# An antibody Fv against ubiquitin from Sulfolobaceae

## The starting design and its site

The starting design is an antibody Fv that sits over a short helix of ubiquitin from Sulfolobaceae, reaching onto the neighbouring strands and the C-terminal tail. All structures and outcomes described here are predicted by computation, and none has been measured experimentally.

Target sequence: MVKIVFEGPLSRQYGKSVEIYENSFYSIKAKLKDLGILNEKDEVKPGYIVLVGDKDIRLFTDDERVLFNNEIRVIPINHGG

Starting design: VH: EVKLEESGGGLVQPGGSMKLSCATSGFIDNNNDMDWVRQSPEKGLEWVAEILTKEFNYATYYAESVKGRFTISRDDSKRRVYLQMNTLRAEDTGIYYCTGVDDEIYQIAYWGQGTLVTVSA VL: DVVMTQTPLSLPVSLGNQASISCRSSQSLLNSLGNNLLHWYLQKPGQSPKLLIYKASNRLSGVPDRFSGSGSGTDFTLKISRVEAEDLGVYFCSQSNSFELTFGSGTKLEIK

In silico complex, binder last:
């Protein structure tokens, strides 16, 4: 199980968190895509930052061991700037 | 009983500064995200800022219209939320409400009585 | 920004009659979890806004059952089945489906 945590304005949409059954980047990205946070190319859309622990999700490729000790955090940013 | 009580409003000149304070009690405590919302005849209700809980390192979020000029903060030991307003403009005039997010429905559910801020030459 | 449009702006009503208030959003408020992130507030004269209905149709505890919310996507309605004097004031819809919360301009419910 890995937990995706939604900060501030996003918690109004999704609640504080959601749990993913499988500890895999595939499952996390599939969920984030369903939520509209990733596009069809698995890229983080403007207006969001997605972290594994304290590091951007784009820094990780296939090493799923980091998912055992870290939550996924989705942080909203105001894209209008 | 949840209570939110704002203070610190008044008359200020354009370019001036003002700090609002909000005393919290009842179910509003360290577990609630807190927001400022303002109301004016010209623009109606406008969300201004939010501050998260200690669990989220007191992260802050701002409406674009106030970003860089306003700072939201909280002191959980004193059960207070603050709004520091700098470089005030006429369009910042309005009633400022301290508000609290319900921790089960995750929407603004608690409102203070408001404090009036008037920015006028 | 998500623009919230309320109609009518003023709604005169006789006590005991039904009132119906419309709210439209410039973007869908239906999220991927199946929630419509549309909320209704009442601001009685001289008071701050108070939450009545969240997520389109859920009454907050203590709100009378004569209040009901409905709608999905971009079109929402608040109905008051039998208006009482304590229901008078300005009703606002709001959305929380975007970074910045936005509010409708309000509908003033007043005695005919």

Residues are numbered sequentially along each chain, and those of the binder are marked heavy-chain or light-chain.

Target R12 lies at the centre of the site. Its side chain forms salt bridges with heavy-chain D35 and E50 and rests against light-chain S96 and L101, while heavy-chain Q107 hydrogen-bonds to its backbone. On one flank, CDR-L1 covers target Q13, Y14 and L35. On another, heavy-chain D33, F56 and Y106 gather around target K16. Heavy-chain Y61 and light-chain F99 lay their rings against target P9 and P76.

## The light chain beside target R12 and Q13

Light-chain S96T, in CDR-L3, ranks about the same as the starting design, which remains the baseline, meaning the best design so far and the parent of the next mutant. Threonine lies against target R12 just as serine does. It keeps the hydroxyl and adds a methyl group, which appears to fit without contributing anything useful.

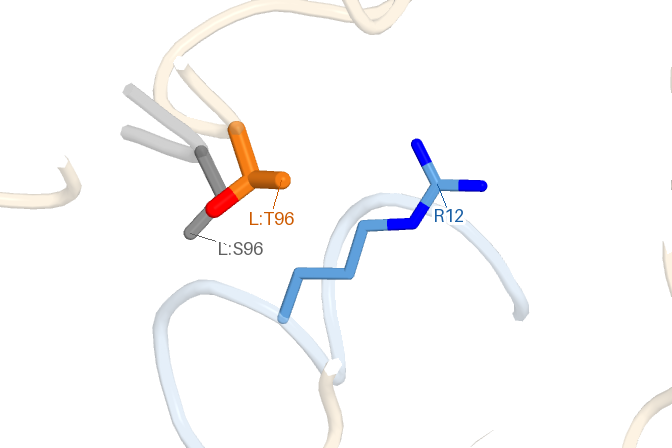
Light-chain S96T beside target R12, with the old side chain in gray, the new one in orange and the target in blue. Throughout, dashed lines are the polar contacts of just the one model drawn; the text counts only contacts that most of the models share.

Light-chain L37V, in CDR-L1, ranks better and becomes the baseline. Leucine rests on target Q13, whereas the shorter valine only grazes R12 and Q13. Nearby, light-chain N31 gains contact with target Y14, and light-chain S32 trades its contact with target L35 for a hydrogen bond to the backbone of target D34. Heavy-chain E55 gains a salt bridge to target K16, although CDR-L3 gives up some contact with target I77 and N78. A plausible reading is that the smaller side chain lets CDR-L1 settle more comfortably against the target.

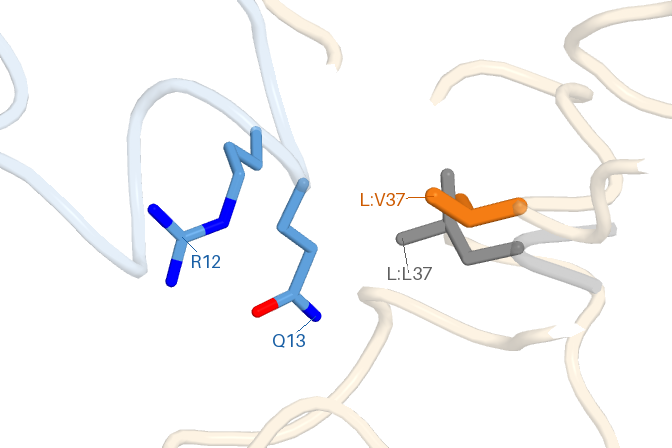
Light-chain L37V with target R12 and Q13.

## CDR-H3 near target G15 and K16

With heavy-chain Y106H, the design ranks far worse. Tyrosine spans target G15 and K16, but histidine reaches only G15. The salt bridge from heavy-chain E55 also disappears, as do the contact of light-chain N31 with target Y14 and a hydrogen bond from light-chain S96 to the backbone of target R12. Losses in both chains suggest that the smaller, more polar ring alters how the whole Fv sits. The baseline keeps its tyrosine.

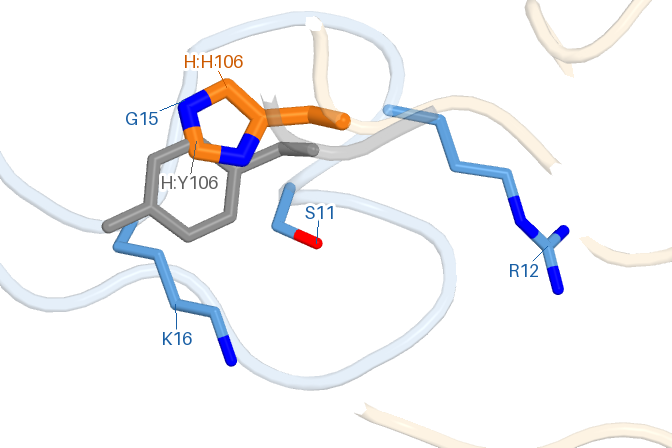
Heavy-chain Y106H among target S11, R12, G15 and K16.

## The light-chain loops over target Q13 and Y14

The mutant combining light-chain N31Q, S32G and L33F ranks far worse and is set aside. In the baseline, light-chain N31 and S32 hydrogen-bond to the target backbone at Q13 and D34 respectively, and light-chain L33 lies against target Y14 and L35. The mutant cannot be placed reliably on the target, so its contacts are unknown. A longer amide, a lost hydroxyl and a bulkier hydrophobic group could each disturb the loop, and their effects cannot be separated.

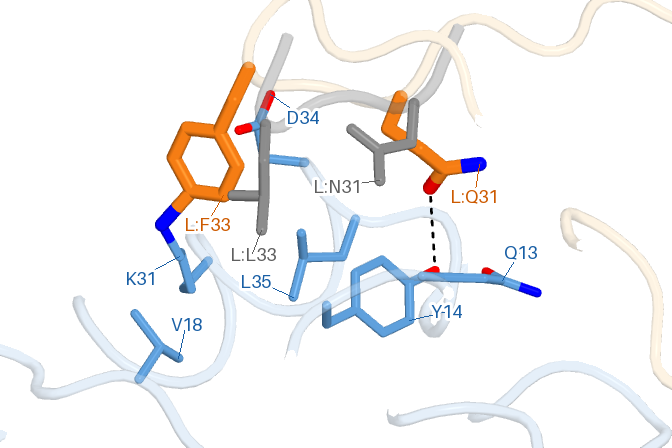
Light-chain L33F and N31Q with target Q13, Y14, V18, K31, D34 and L35.

Light-chain N31Q, N97V and L101S together also rank far worse than the baseline. Again, no dependable binding mode emerges. Valine cannot reproduce the side-chain hydrogen bond from light-chain N97 to target Q13, and serine offers little of the nonpolar surface that light-chain L101 presents to target R12. Light-chain N31Q is shared with the preceding mutant, which makes it suspect without establishing it as the cause.

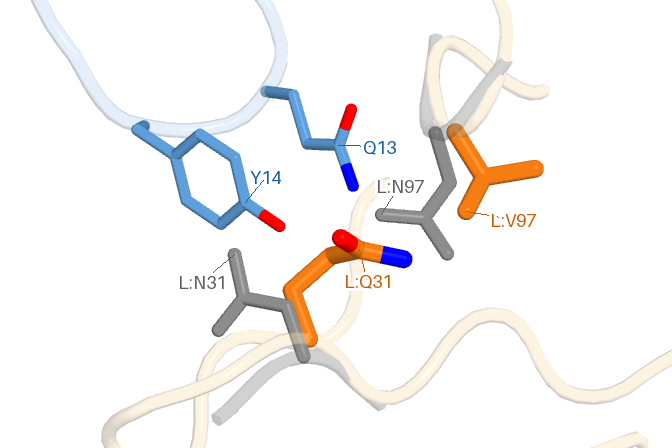
Light-chain N31Q and N97V, laid onto the earlier design's pose, with target Q13 and Y14.

## The heavy-chain rim

Heavy-chain D103N, in CDR-H3, leaves the ranking essentially unchanged, and the baseline stands. Neither the acid nor the amide keeps a steady contact with the target. Elsewhere, heavy-chain K67 gains a hydrogen bond to the backbone of target N78, while heavy-chain E55 loses its salt bridge. Taken alone, the charge at this position seems to matter little.

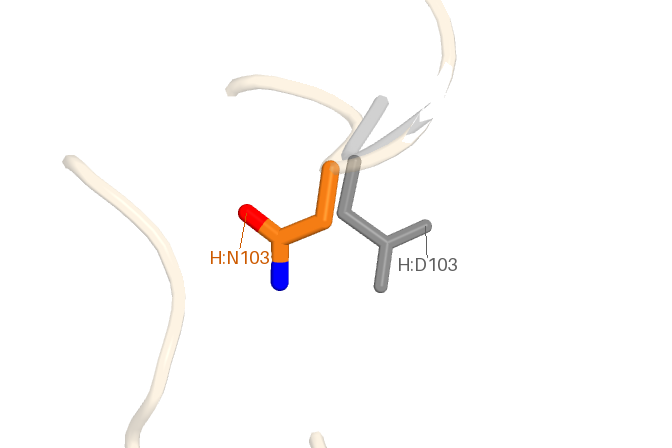
Heavy-chain D103N, with no target residue close enough to be drawn.

The mutant combining heavy-chain F56K, D103N and Y106N ranks better, and all three changes enter the baseline. In CDR-H2, the phenylalanine, by now lying across target V5, E7 and R73, gives way to a lysine that contacts only E7. A positive charge may suit that acidic neighbour, although no salt bridge is seen. In CDR-H3, the new N103 brushes target K16, and heavy-chain N106 skims target S11, R12, G15 and K16 in place of the tyrosine's firmer contact.

Further away, heavy-chain Y61 moves its hydrogen bond from target E7 to the backbone of target P76, light-chain L33 reaches target V18, and the heavy-chain E55 salt bridge is lost. No single change can take the credit, though D103N was neutral alone. The result does show that heavy-chain position 106 can do without tyrosine in this setting, so the histidine result is unlikely to reflect a simple need for a large ring.

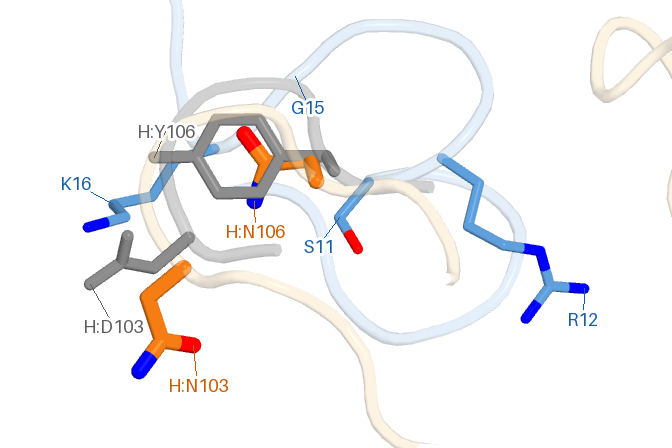
Heavy-chain Y106N and D103N with target S11, R12, G15 and K16.

## The pocket around target R12 and its CDR-L1 edge

Light-chain S96W ranks far worse than this baseline. The serine touches target R12 and hydrogen-bonds to its backbone, whereas the tryptophan mutant has no trustworthy placement. An indole ring is probably too large for a position so close to the arginine.

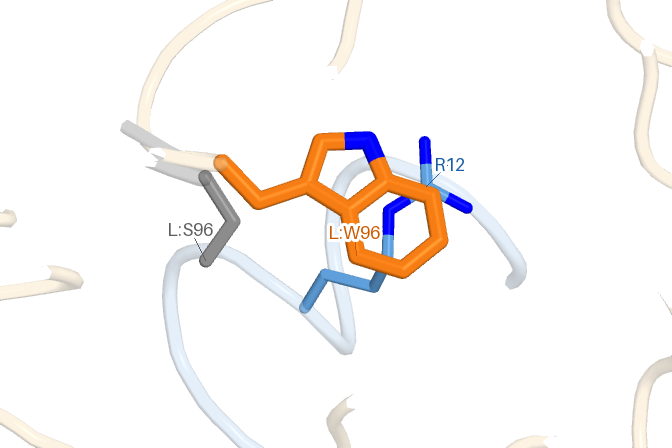
Light-chain S96W, laid onto the earlier design's pose, next to target R12.

Light-chain S96L likewise ranks far worse, so serine stays. The arrangement of the complex is again uncertain. Leucine is smaller than tryptophan, but it still adds bulk beside target R12 and has no hydroxyl. Together with the earlier tolerance of threonine, this points to a preference for a small, polar side chain.

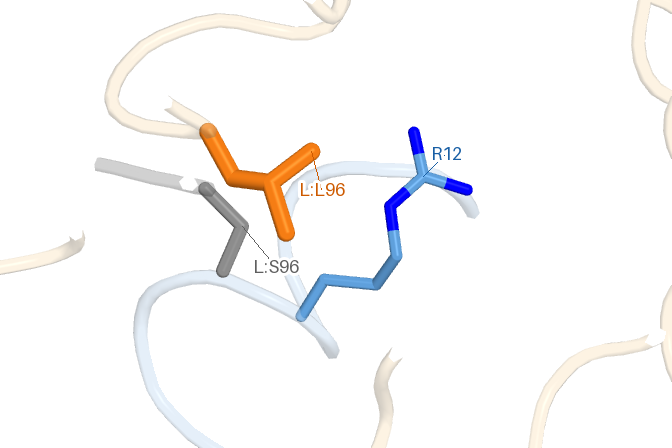
Light-chain S96L next to target R12.

With light-chain V37L, which restores the starting residue, the design ranks far worse. Valine makes only glancing contact with target R12 and Q13, yet with leucine the Fv has no well-defined position on the target. Because the starting design does accommodate leucine, its cost may depend on the heavy-chain changes made since. Both comparisons favor valine, which is retained.

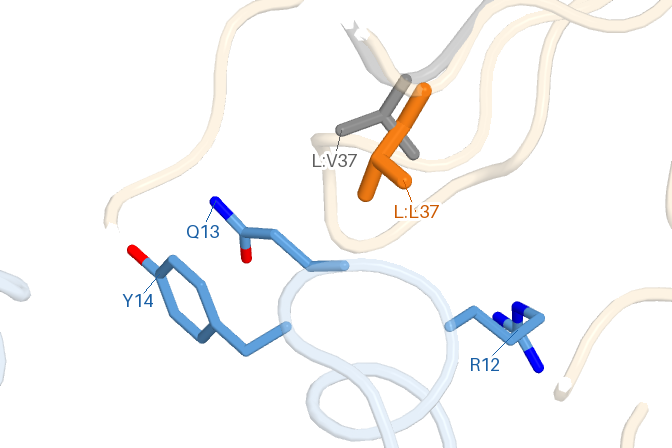
Light-chain V37L, laid onto the earlier design's pose, with target R12, Q13 and Y14.

Light-chain L101F, in CDR-L3, ranks far worse and is not kept. The ring preserves leucine's contact with target R12 and extends to target P9, but heavy-chain D35 loses its salt bridge to the arginine and heavy-chain K56 leaves target E7. The extra bulk probably disturbs the charge pairing in the pocket, at a cost that added nonpolar contact cannot repay.

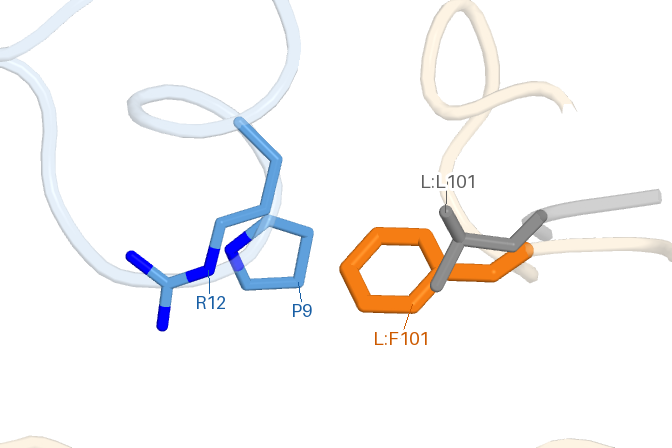
Light-chain L101F with target P9 and R12.

Heavy-chain D35Q combined with light-chain V37D and S96W ranks far worse, leaving the baseline as it is. No reliable complex is predicted. Glutamine removes a charge that pairs with target R12, and aspartate puts a charge where valine grazed the helix. Either could be harmful, but light-chain S96W causes a large drop alone, so this mutant says little about the other changes.

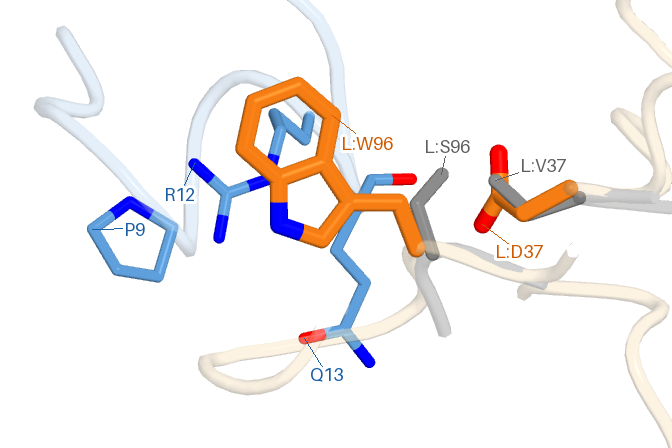
Light-chain S96W and V37D, laid onto the earlier design's pose, with target P9, R12 and Q13.

The light-chain N31Y mutant ranks far worse, and asparagine remains. That residue hydrogen-bonds to the backbone of target Q13 and lies against target Y14, while the mutant's contacts cannot be assigned with confidence. Bonding to a backbone demands a particular reach, which tyrosine probably exceeds. The same reasoning would fit the earlier mutants carrying glutamine here.

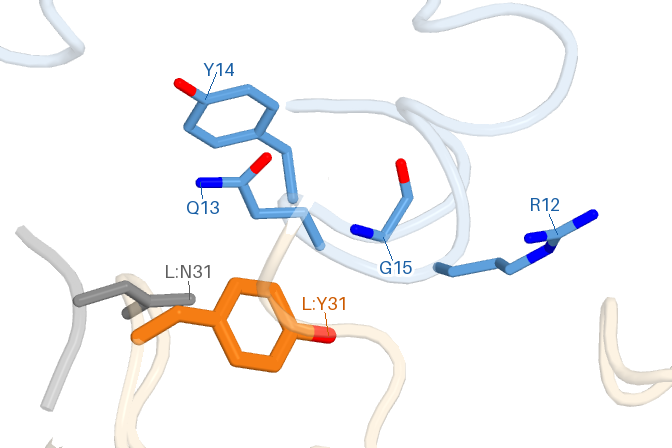
Light-chain N31Y with target R12, Q13, Y14 and G15.

## CDR-H3 and CDR-L3

Heavy-chain D102S, in CDR-H3, ranks better and is carried into the baseline. Neither aspartate nor serine touches the target consistently, and no contact is gained or lost elsewhere, so the contacts do not explain the result. An effect on loop shape or overall charge is possible but remains conjecture.

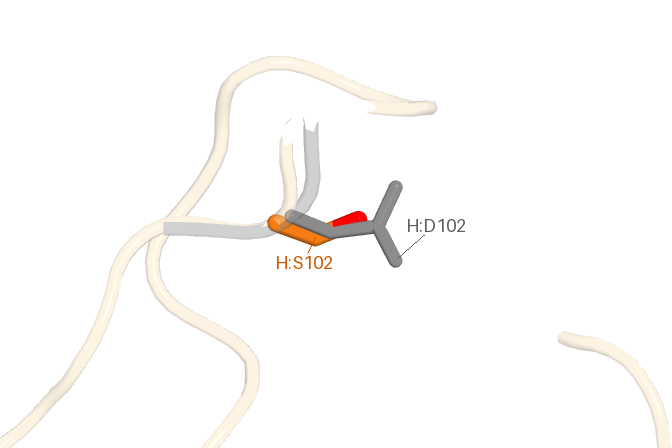
Heavy-chain D102S, with no target residue near enough to be shown.

Light-chain L101I ranks about level with the baseline, which keeps leucine. Both isomers rest against target R12, although the mutant loses the hydrogen bond from light-chain S96 to that residue's backbone. Set beside the phenylalanine result, this suggests that size matters more here than the position of the branch.

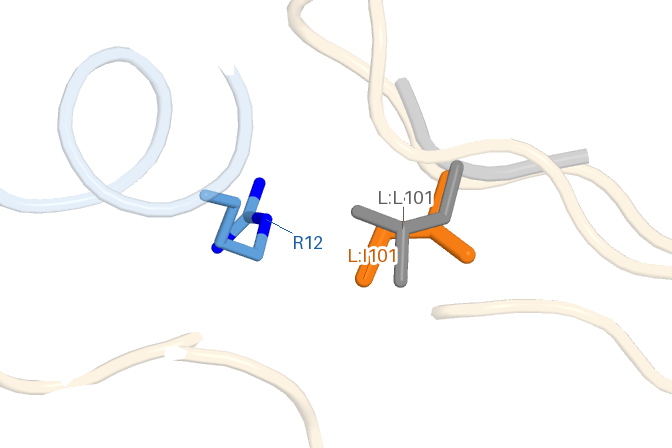
Light-chain L101I beside target R12.

## The interface as a whole

The best design is the baseline established by heavy-chain D102S, which also carries heavy-chain F56K, D103N and Y106N and light-chain L37V. It ranks far better than the starting design, and its interface is predicted with confidence.

Final design: VH: EVKLEESGGGLVQPGGSMKLSCATSGFIDNNNDMDWVRQSPEKGLEWVAEILTKEKNYATYYAESVKGRFTISRDDSKRRVYLQMNTLRAEDTGIYYCTGVSNEINQIAYWGQGTLVTVSA VL: DVVMTQTPLSLPVSLGNQASISCRSSQSLLNSLGNNVLHWYLQKPGQSPKLLIYKASNRLSGVPDRFSGSGSGTDFTLKISRVEAEDLGVYFCSQSNSFELTFGSGTKLEIK

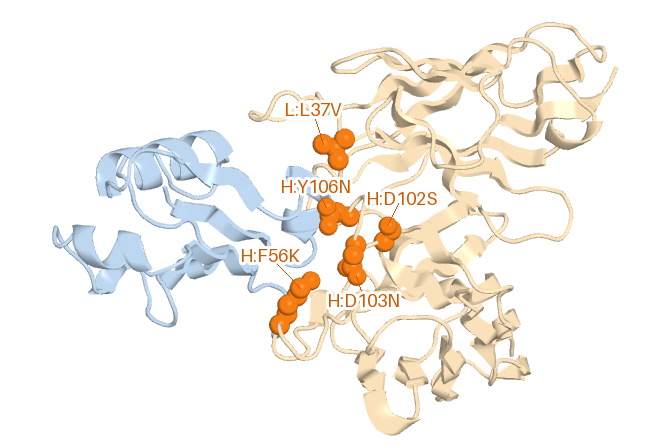
The final complex, with the target in pale blue, the binder in pale orange and the side chains that differ from the start as orange spheres.

The predictions favor a binder organized around target R12. Acidic side chains at heavy-chain 35 and 50 pair with its charge, and heavy-chain Q107 holds its backbone, though none of these is tested alone. The pocket is best completed by a small hydroxyl-bearing residue at light-chain 96 and by leucine or isoleucine at light-chain 101. Beside it, the favored design has short amides at light-chain 31 and 97 for target Q13, a compact valine at light-chain 37, and leucine at light-chain 33 for the hydrophobic patch of target Y14, V18 and L35. Aromatic rings at heavy-chain 61 and light-chain 99 cover target P9.

The heavy-chain rim allows more freedom. There the predictions favor serine over aspartate at 102, and lysine at 56 with asparagines at 103 and 106 as a set, but not histidine alone at 106. Above all, they argue against substantial added bulk at light-chain 31, 37, 96 and 101, where the binder lies close to the target's helix.